The starting design is a 63-residue minibinder that lays its third and fourth helices against a largely helical face of its target, Protein BUD31 homolog.

Target sequence: MPKVKRSRKPPPDGWELVEPTLDELDQKMREAETEPHEGKRKVESLWPIFRLHHQRSRYIFDLFYKRKAISRELYKYCIRGGYADKNLIAKWKKQGYENLCCLRCIQTRDTNFGTNCICRVPKGKLEVGRIIECTHCGCRGCSG

Starting binder sequence: PSFYEELHSPEYARYFSLEQFKPQVRVIRHIYKEEKGIEGPVDLEAFARFVRRFMREVLEEGQ

Every structure and every effect on binding described here comes from computation, not experiment.

Along the binder's third helix, Gln20, Pro23, Gln24 and Val27 cover a mostly hydrophobic patch formed by target Leu46, Ile49, Phe50 and His53, while His30 and Ile31 reach target Thr34 and His37. On the fourth helix, Phe54 lies against target Lys42 and Leu46, and Glu57 forms a salt bridge with that lysine. Just beyond, binder Glu61 hydrogen-bonds to the backbone of target Lys42 and Val43. Each new design mutates the best binder so far, which we call the parent sequence.

Do Tyr15→Glu and Glu61→Lys help, hurt or make no difference? They hurt predicted binding. Binder Tyr15 only grazes target Arg104, whereas Glu61 has backbone hydrogen bonds that lysine is unlikely to reproduce. This design cannot be placed reliably on the target, so that explanation is an inference.

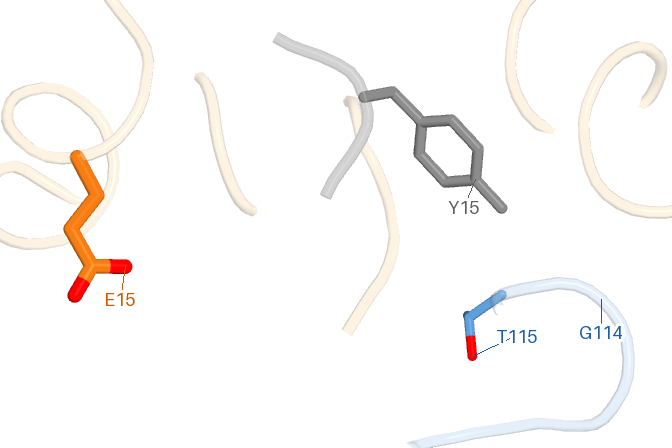
Tyr15→Glu near target Gly114 and Thr115, with the old side chain gray, the new one orange and target residues blue. In every panel, a dashed line is a polar contact in that particular model; the discussion ignores those that don't recur across predictions.

What happens to predicted affinity with Val27→Phe and His30→Tyr? It falls sharply. Binder Val27 nestles among target Glu33, Ser45, Leu46 and Ile49, and His30 hydrogen-bonds to the backbone of target Thr34. No dependable arrangement emerges for the larger side chains, and crowding is a plausible cause.

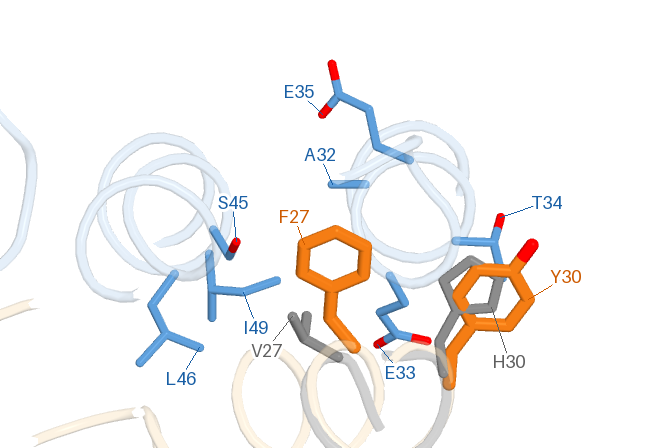
Val27→Phe and His30→Tyr near target Glu33, Thr34, Leu46 and Ile49.

Do Val27→Asn and His30→Lys tighten or loosen the modelled complex? They loosen it, and the binder's placement becomes uncertain. Asparagine is close to valine in size, but a polar amide probably suits target Leu46 and Ile49 poorly. Losing the histidine may matter too.

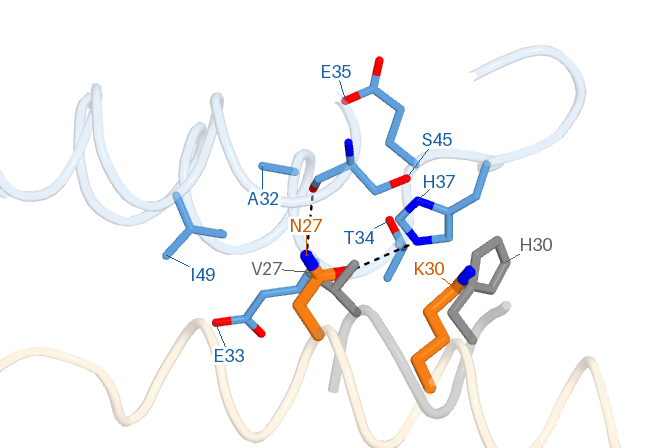
Val27→Asn and His30→Lys near target Glu33, Thr34, Ser45 and Ile49.

Would you call Phe54→Glu with Glu61→Val beneficial, detrimental or neutral? Strongly detrimental, by prediction. A charge replaces the ring that covers target Leu46, and valine's side chain cannot hydrogen-bond to the target backbone. Either could be costly, and there is no trustworthy structure to tell us which.

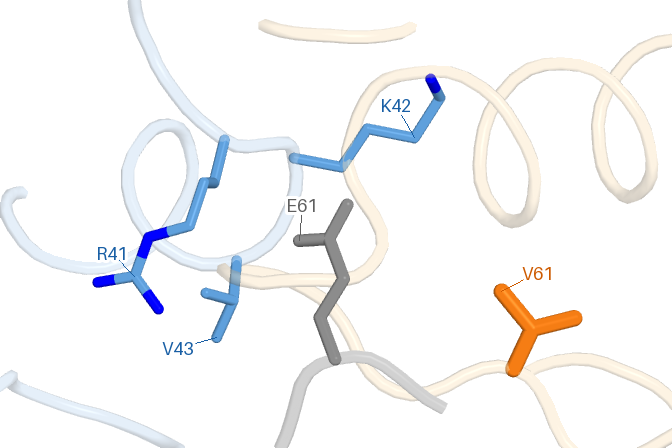
Glu61→Val near target Arg41, Lys42 and Val43.

How well does the binder recognise its target with Glu35→Arg and Glu61→Phe? Predicted recognition suffers badly. Binder Glu35 makes only glancing contact with target His37, so suspicion falls on the loss of Glu61 and its hydrogen bonds. Where the new side chains would sit is unresolved.

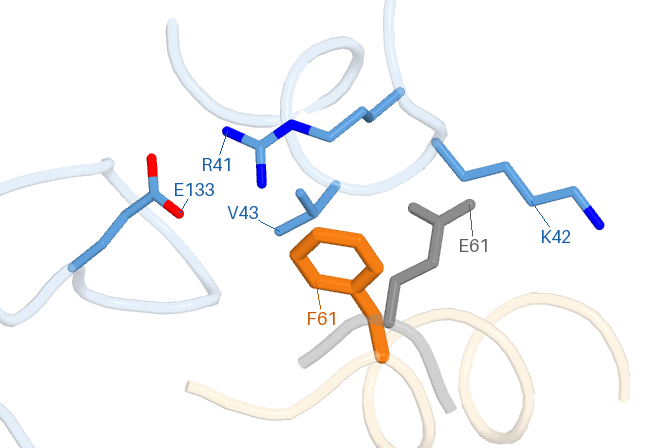
Glu61→Phe near target Arg41, Lys42, Val43 and Glu133.

Is binding helped, hurt or untouched by Glu34→His and Glu61→Trp? It is predicted to be badly hurt, with no clear docking arrangement. Binder Glu34 rests on target His37, close to the negative charge of target Glu38. Any relief from removing that repulsion seems outweighed, perhaps by putting a bulky ring in place of Glu61.

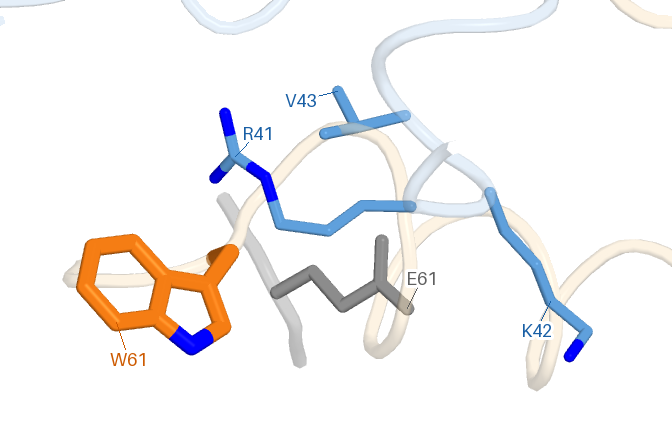
Glu61→Trp near target Arg41, Lys42 and Val43.

Where does predicted affinity go with Ile28→Phe and Glu61→Gln? It drops steeply, and the new contacts cannot be read with confidence. Glutamine keeps glutamate's shape but not its charge, which may count beside target Arg41 and Lys42. Yet binder Ile28, which just brushes target Leu46, may have no room to become a ring.

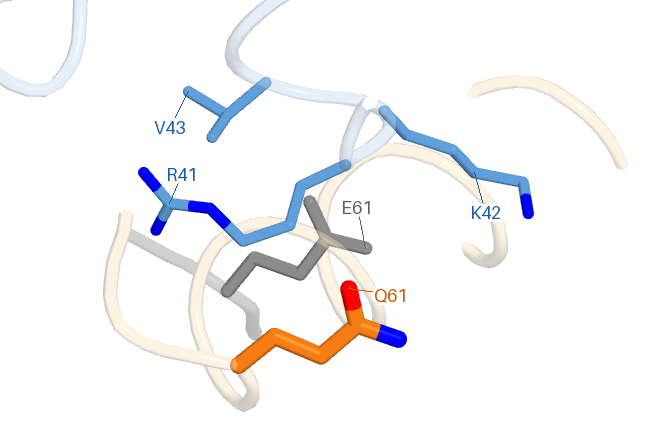
Glu61→Gln near target Arg41, Lys42 and Val43.

In the model, is the complex tighter or looser with Gln20→Leu and Phe54→Tyr? It is tighter, and this design becomes the parent sequence. The binder shifts, and Leu20 keeps glutamine's contacts with target Phe50 and His53 while adding Ile49, a sensible match of nonpolar surfaces. Binder Tyr54 gives up target Leu46 but hydrogen-bonds to Ser45 and the Lys42 backbone. Either mutation could supply the gain.

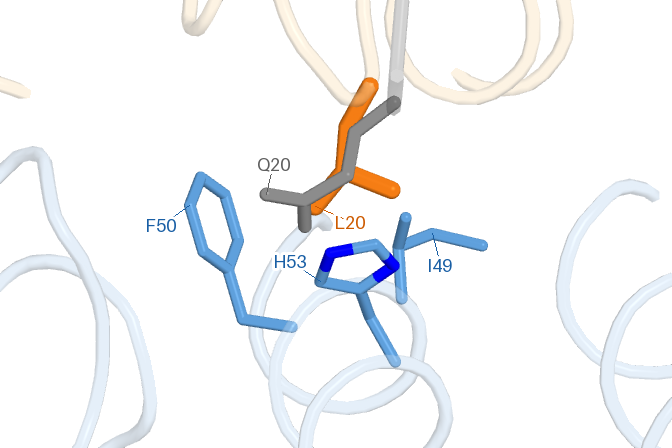
Gln20→Leu near target Ile49, Phe50 and His53.

Are Glu19→Trp and Arg26→Gln beneficial, detrimental or neutral? About neutral in the prediction, so neither is kept. Binder Glu19 sits near the like charge of target Asp85, whereas tryptophan hydrogen-bonds to that aspartate and spreads over target His53, Gly82 and Ala84. Meanwhile, binder Gln26 still touches target Glu33 but lacks arginine's salt bridge. A gain and a loss may cancel.

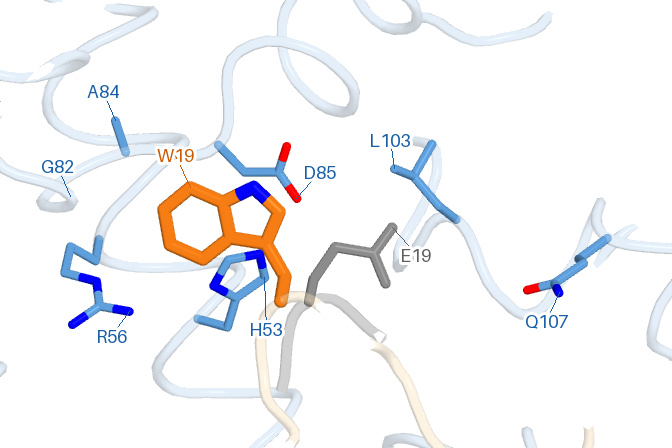
Glu19→Trp near target His53, Gly82, Ala84 and Asp85.

What do Ile31→Arg and Tyr54→Phe do to recognition? Predicted recognition improves, and both enter the parent sequence. Where isoleucine simply leans on target His37, Arg31 also reaches Lys42 and hydrogen-bonds to Ser45 and the backbone of Lys40 and Arg41. These bonds may compensate for the lysine's nearby positive charge. Binder Phe54 trades tyrosine's hydrogen bonds for renewed contact with target Leu46, and binder His30 gains bonds to target Glu35 and His37. Notice that binder Glu61 loses its bonds to the target backbone, so those are not indispensable here.

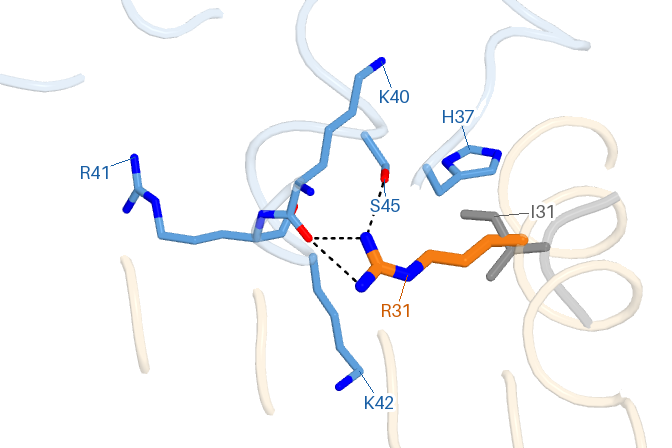
Ile31→Arg near target His37, Lys40, Arg41, Lys42 and Ser45.

Do Glu19→Ala and Arg31→Tyr help, hurt or leave things alone? They hurt predicted binding. Binder Tyr31 still lies against target His37 and Lys42 but makes none of arginine's hydrogen bonds, and His30 loses its recently gained ones. This suggests that bulk alone is insufficient at position 31, though binder Ala19 also all but loses touch with target Asp85.

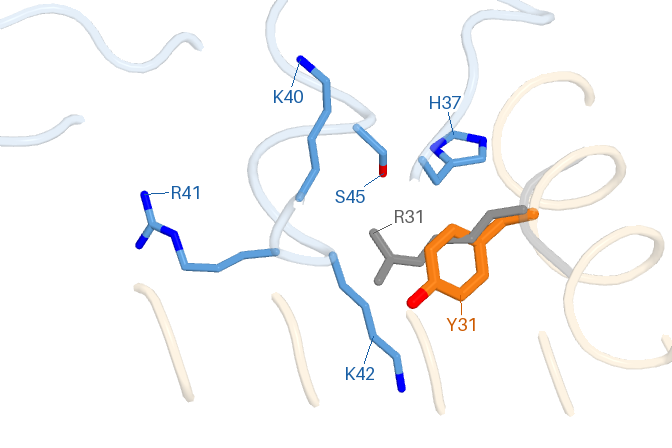
Arg31→Tyr near target His37, Lys42 and Ser45.

How does predicted affinity respond to His30→Asn and Arg31→Gln? It falls. Binder Gln31 keeps the bond to target Ser45, but not those to the Lys40 and Arg41 backbone. Binder Asn30 bonds to the backbone of target Glu33 while giving up histidine's contacts with Thr34, Glu35 and His37. The smaller amides appear to engage this target loop less fully.

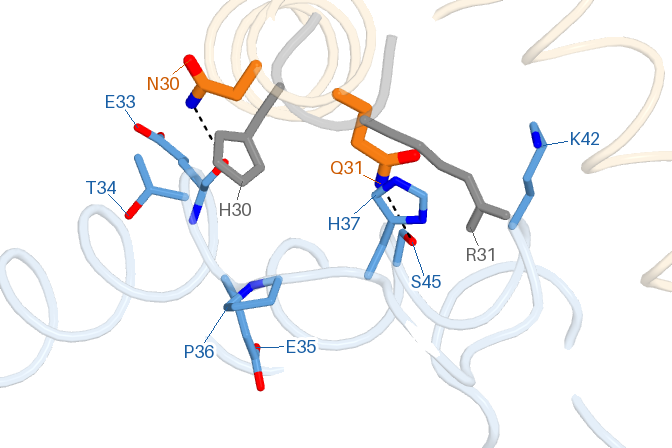
His30→Asn and Arg31→Gln near target Glu33, Thr34, His37 and Ser45.

Will Leu20→Ala and Phe54→Ala tighten or loosen the modelled complex? They loosen it greatly, leaving no credible placement. In the parent sequence, Leu20 covers target Ile49, Phe50 and His53, and Phe54 covers target Lys42 and Leu46. Methyl groups presumably cannot fill these spaces, though we cannot divide the loss between them.

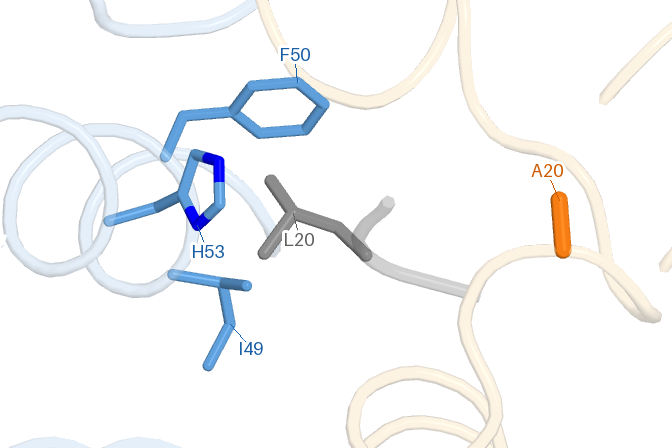
Leu20→Ala near target Ile49, Phe50 and His53.

Which word fits Pro23→Asn with Gln24→Met: beneficial, detrimental or neutral? Beneficial, by a large predicted margin, and both join the parent sequence. Binder Asn23 keeps proline's contact with target Ile49, adds Met29 and hydrogen-bonds to Arg30. Binder Met24 spans target Leu46 and Phe50, where glutamine meets only Phe50. The binder also resettles: its Tyr15 meets target Arg104 and Gln107, and its Phe16 meets Phe50, while its Leu20 leaves Ile49. Better hydrophobic coverage and the removal of a proline from a helix are both plausible reasons.

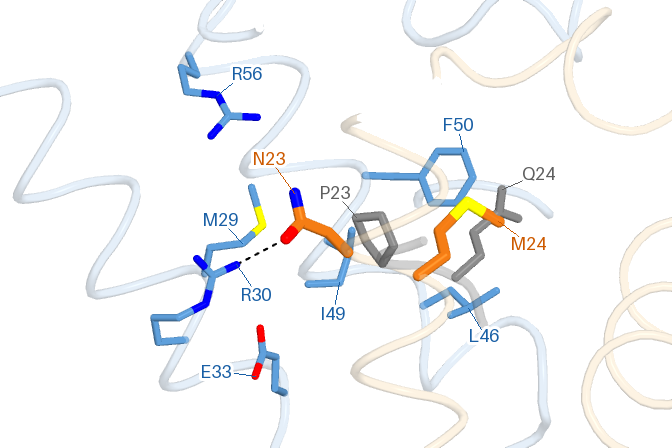
Pro23→Asn and Gln24→Met near target Met29, Arg30, Leu46, Ile49 and Phe50.

Does the binder recognise the target any differently with Glu35→Ser and Phe54→Tyr? Predicted recognition looks essentially the same, and the parent sequence stands. Neither residue at binder position 35 makes lasting contact with the target. Tyr54 retains the ring's contacts with target Lys42 and Leu46 and adds a bond to the Lys42 backbone, apparently to little effect.

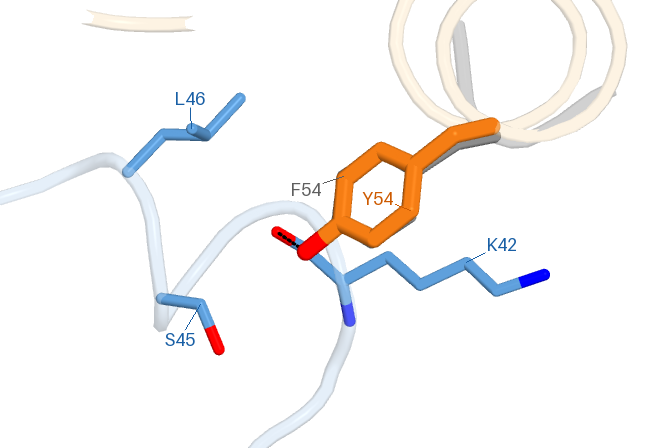
Phe54→Tyr near target Lys42, Ser45 and Leu46.

Are Arg26→Asp and Glu35→Arg a help, a hindrance or neither? Neither, as predicted binding hardly changes, and they are not kept. Binder Arg26 sits near target Arg30, and aspartate turns that repulsion into a salt bridge, only to face the like charge of target Glu33. With both charges nearby, the reversal may just exchange one conflict for another. Binder position 35 still has no steady partner on the target.

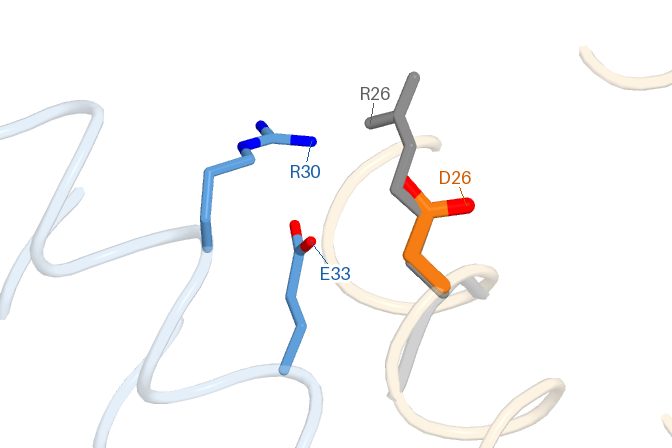
Arg26→Asp near target Arg30 and Glu33.

The best design overall carries Gln20→Leu, Pro23→Asn, Gln24→Met and Ile31→Arg, with position 54 back at phenylalanine. It is predicted to bind far better than the starting design, and its interface is modelled with confidence.

Final binder sequence: PSFYEELHSPEYARYFSLELFKNMVRVIRHRYKEEKGIEGPVDLEAFARFVRRFMREVLEEGQ

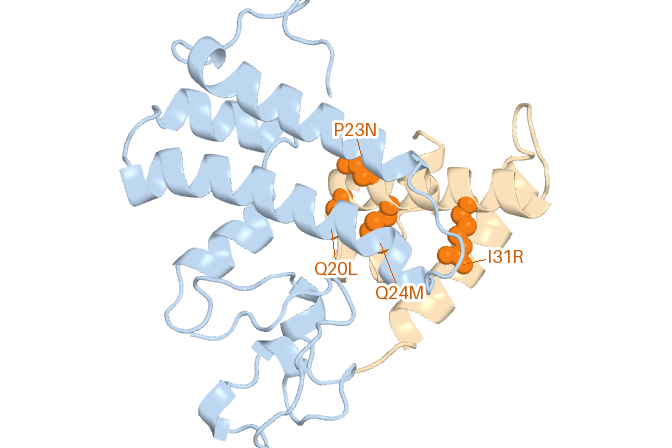
The final complex, with the target pale blue, the binder pale orange and side chains that differ from the start as orange spheres.

So what does this target want from a binder? The predictions favor nonpolar side chains over target Leu46, Ile49 and Phe50: leucine at binder position 20, methionine at 24, a compact valine at 27, and either phenylalanine or tyrosine at 54. Around that patch they favor polar partners, with binder Asn23 at target Arg30, His30 at target Thr34, and a long hydrogen-bond donor, Arg31, reaching target His37 and Ser45. Binder Glu57 and Glu61 complete the fit through salt bridges to target Lys42 and Arg41. Binder positions 19, 26 and 35 look more forgiving.

Because the mutations come in pairs, each single preference is an inference. With that caution, the predictions argue against bulky or polar replacements for binder Val27, trimming positions 20 and 54 to alanine, putting an acid at 54, exchanging Arg31 for tyrosine or glutamine, and giving up the glutamate at 61.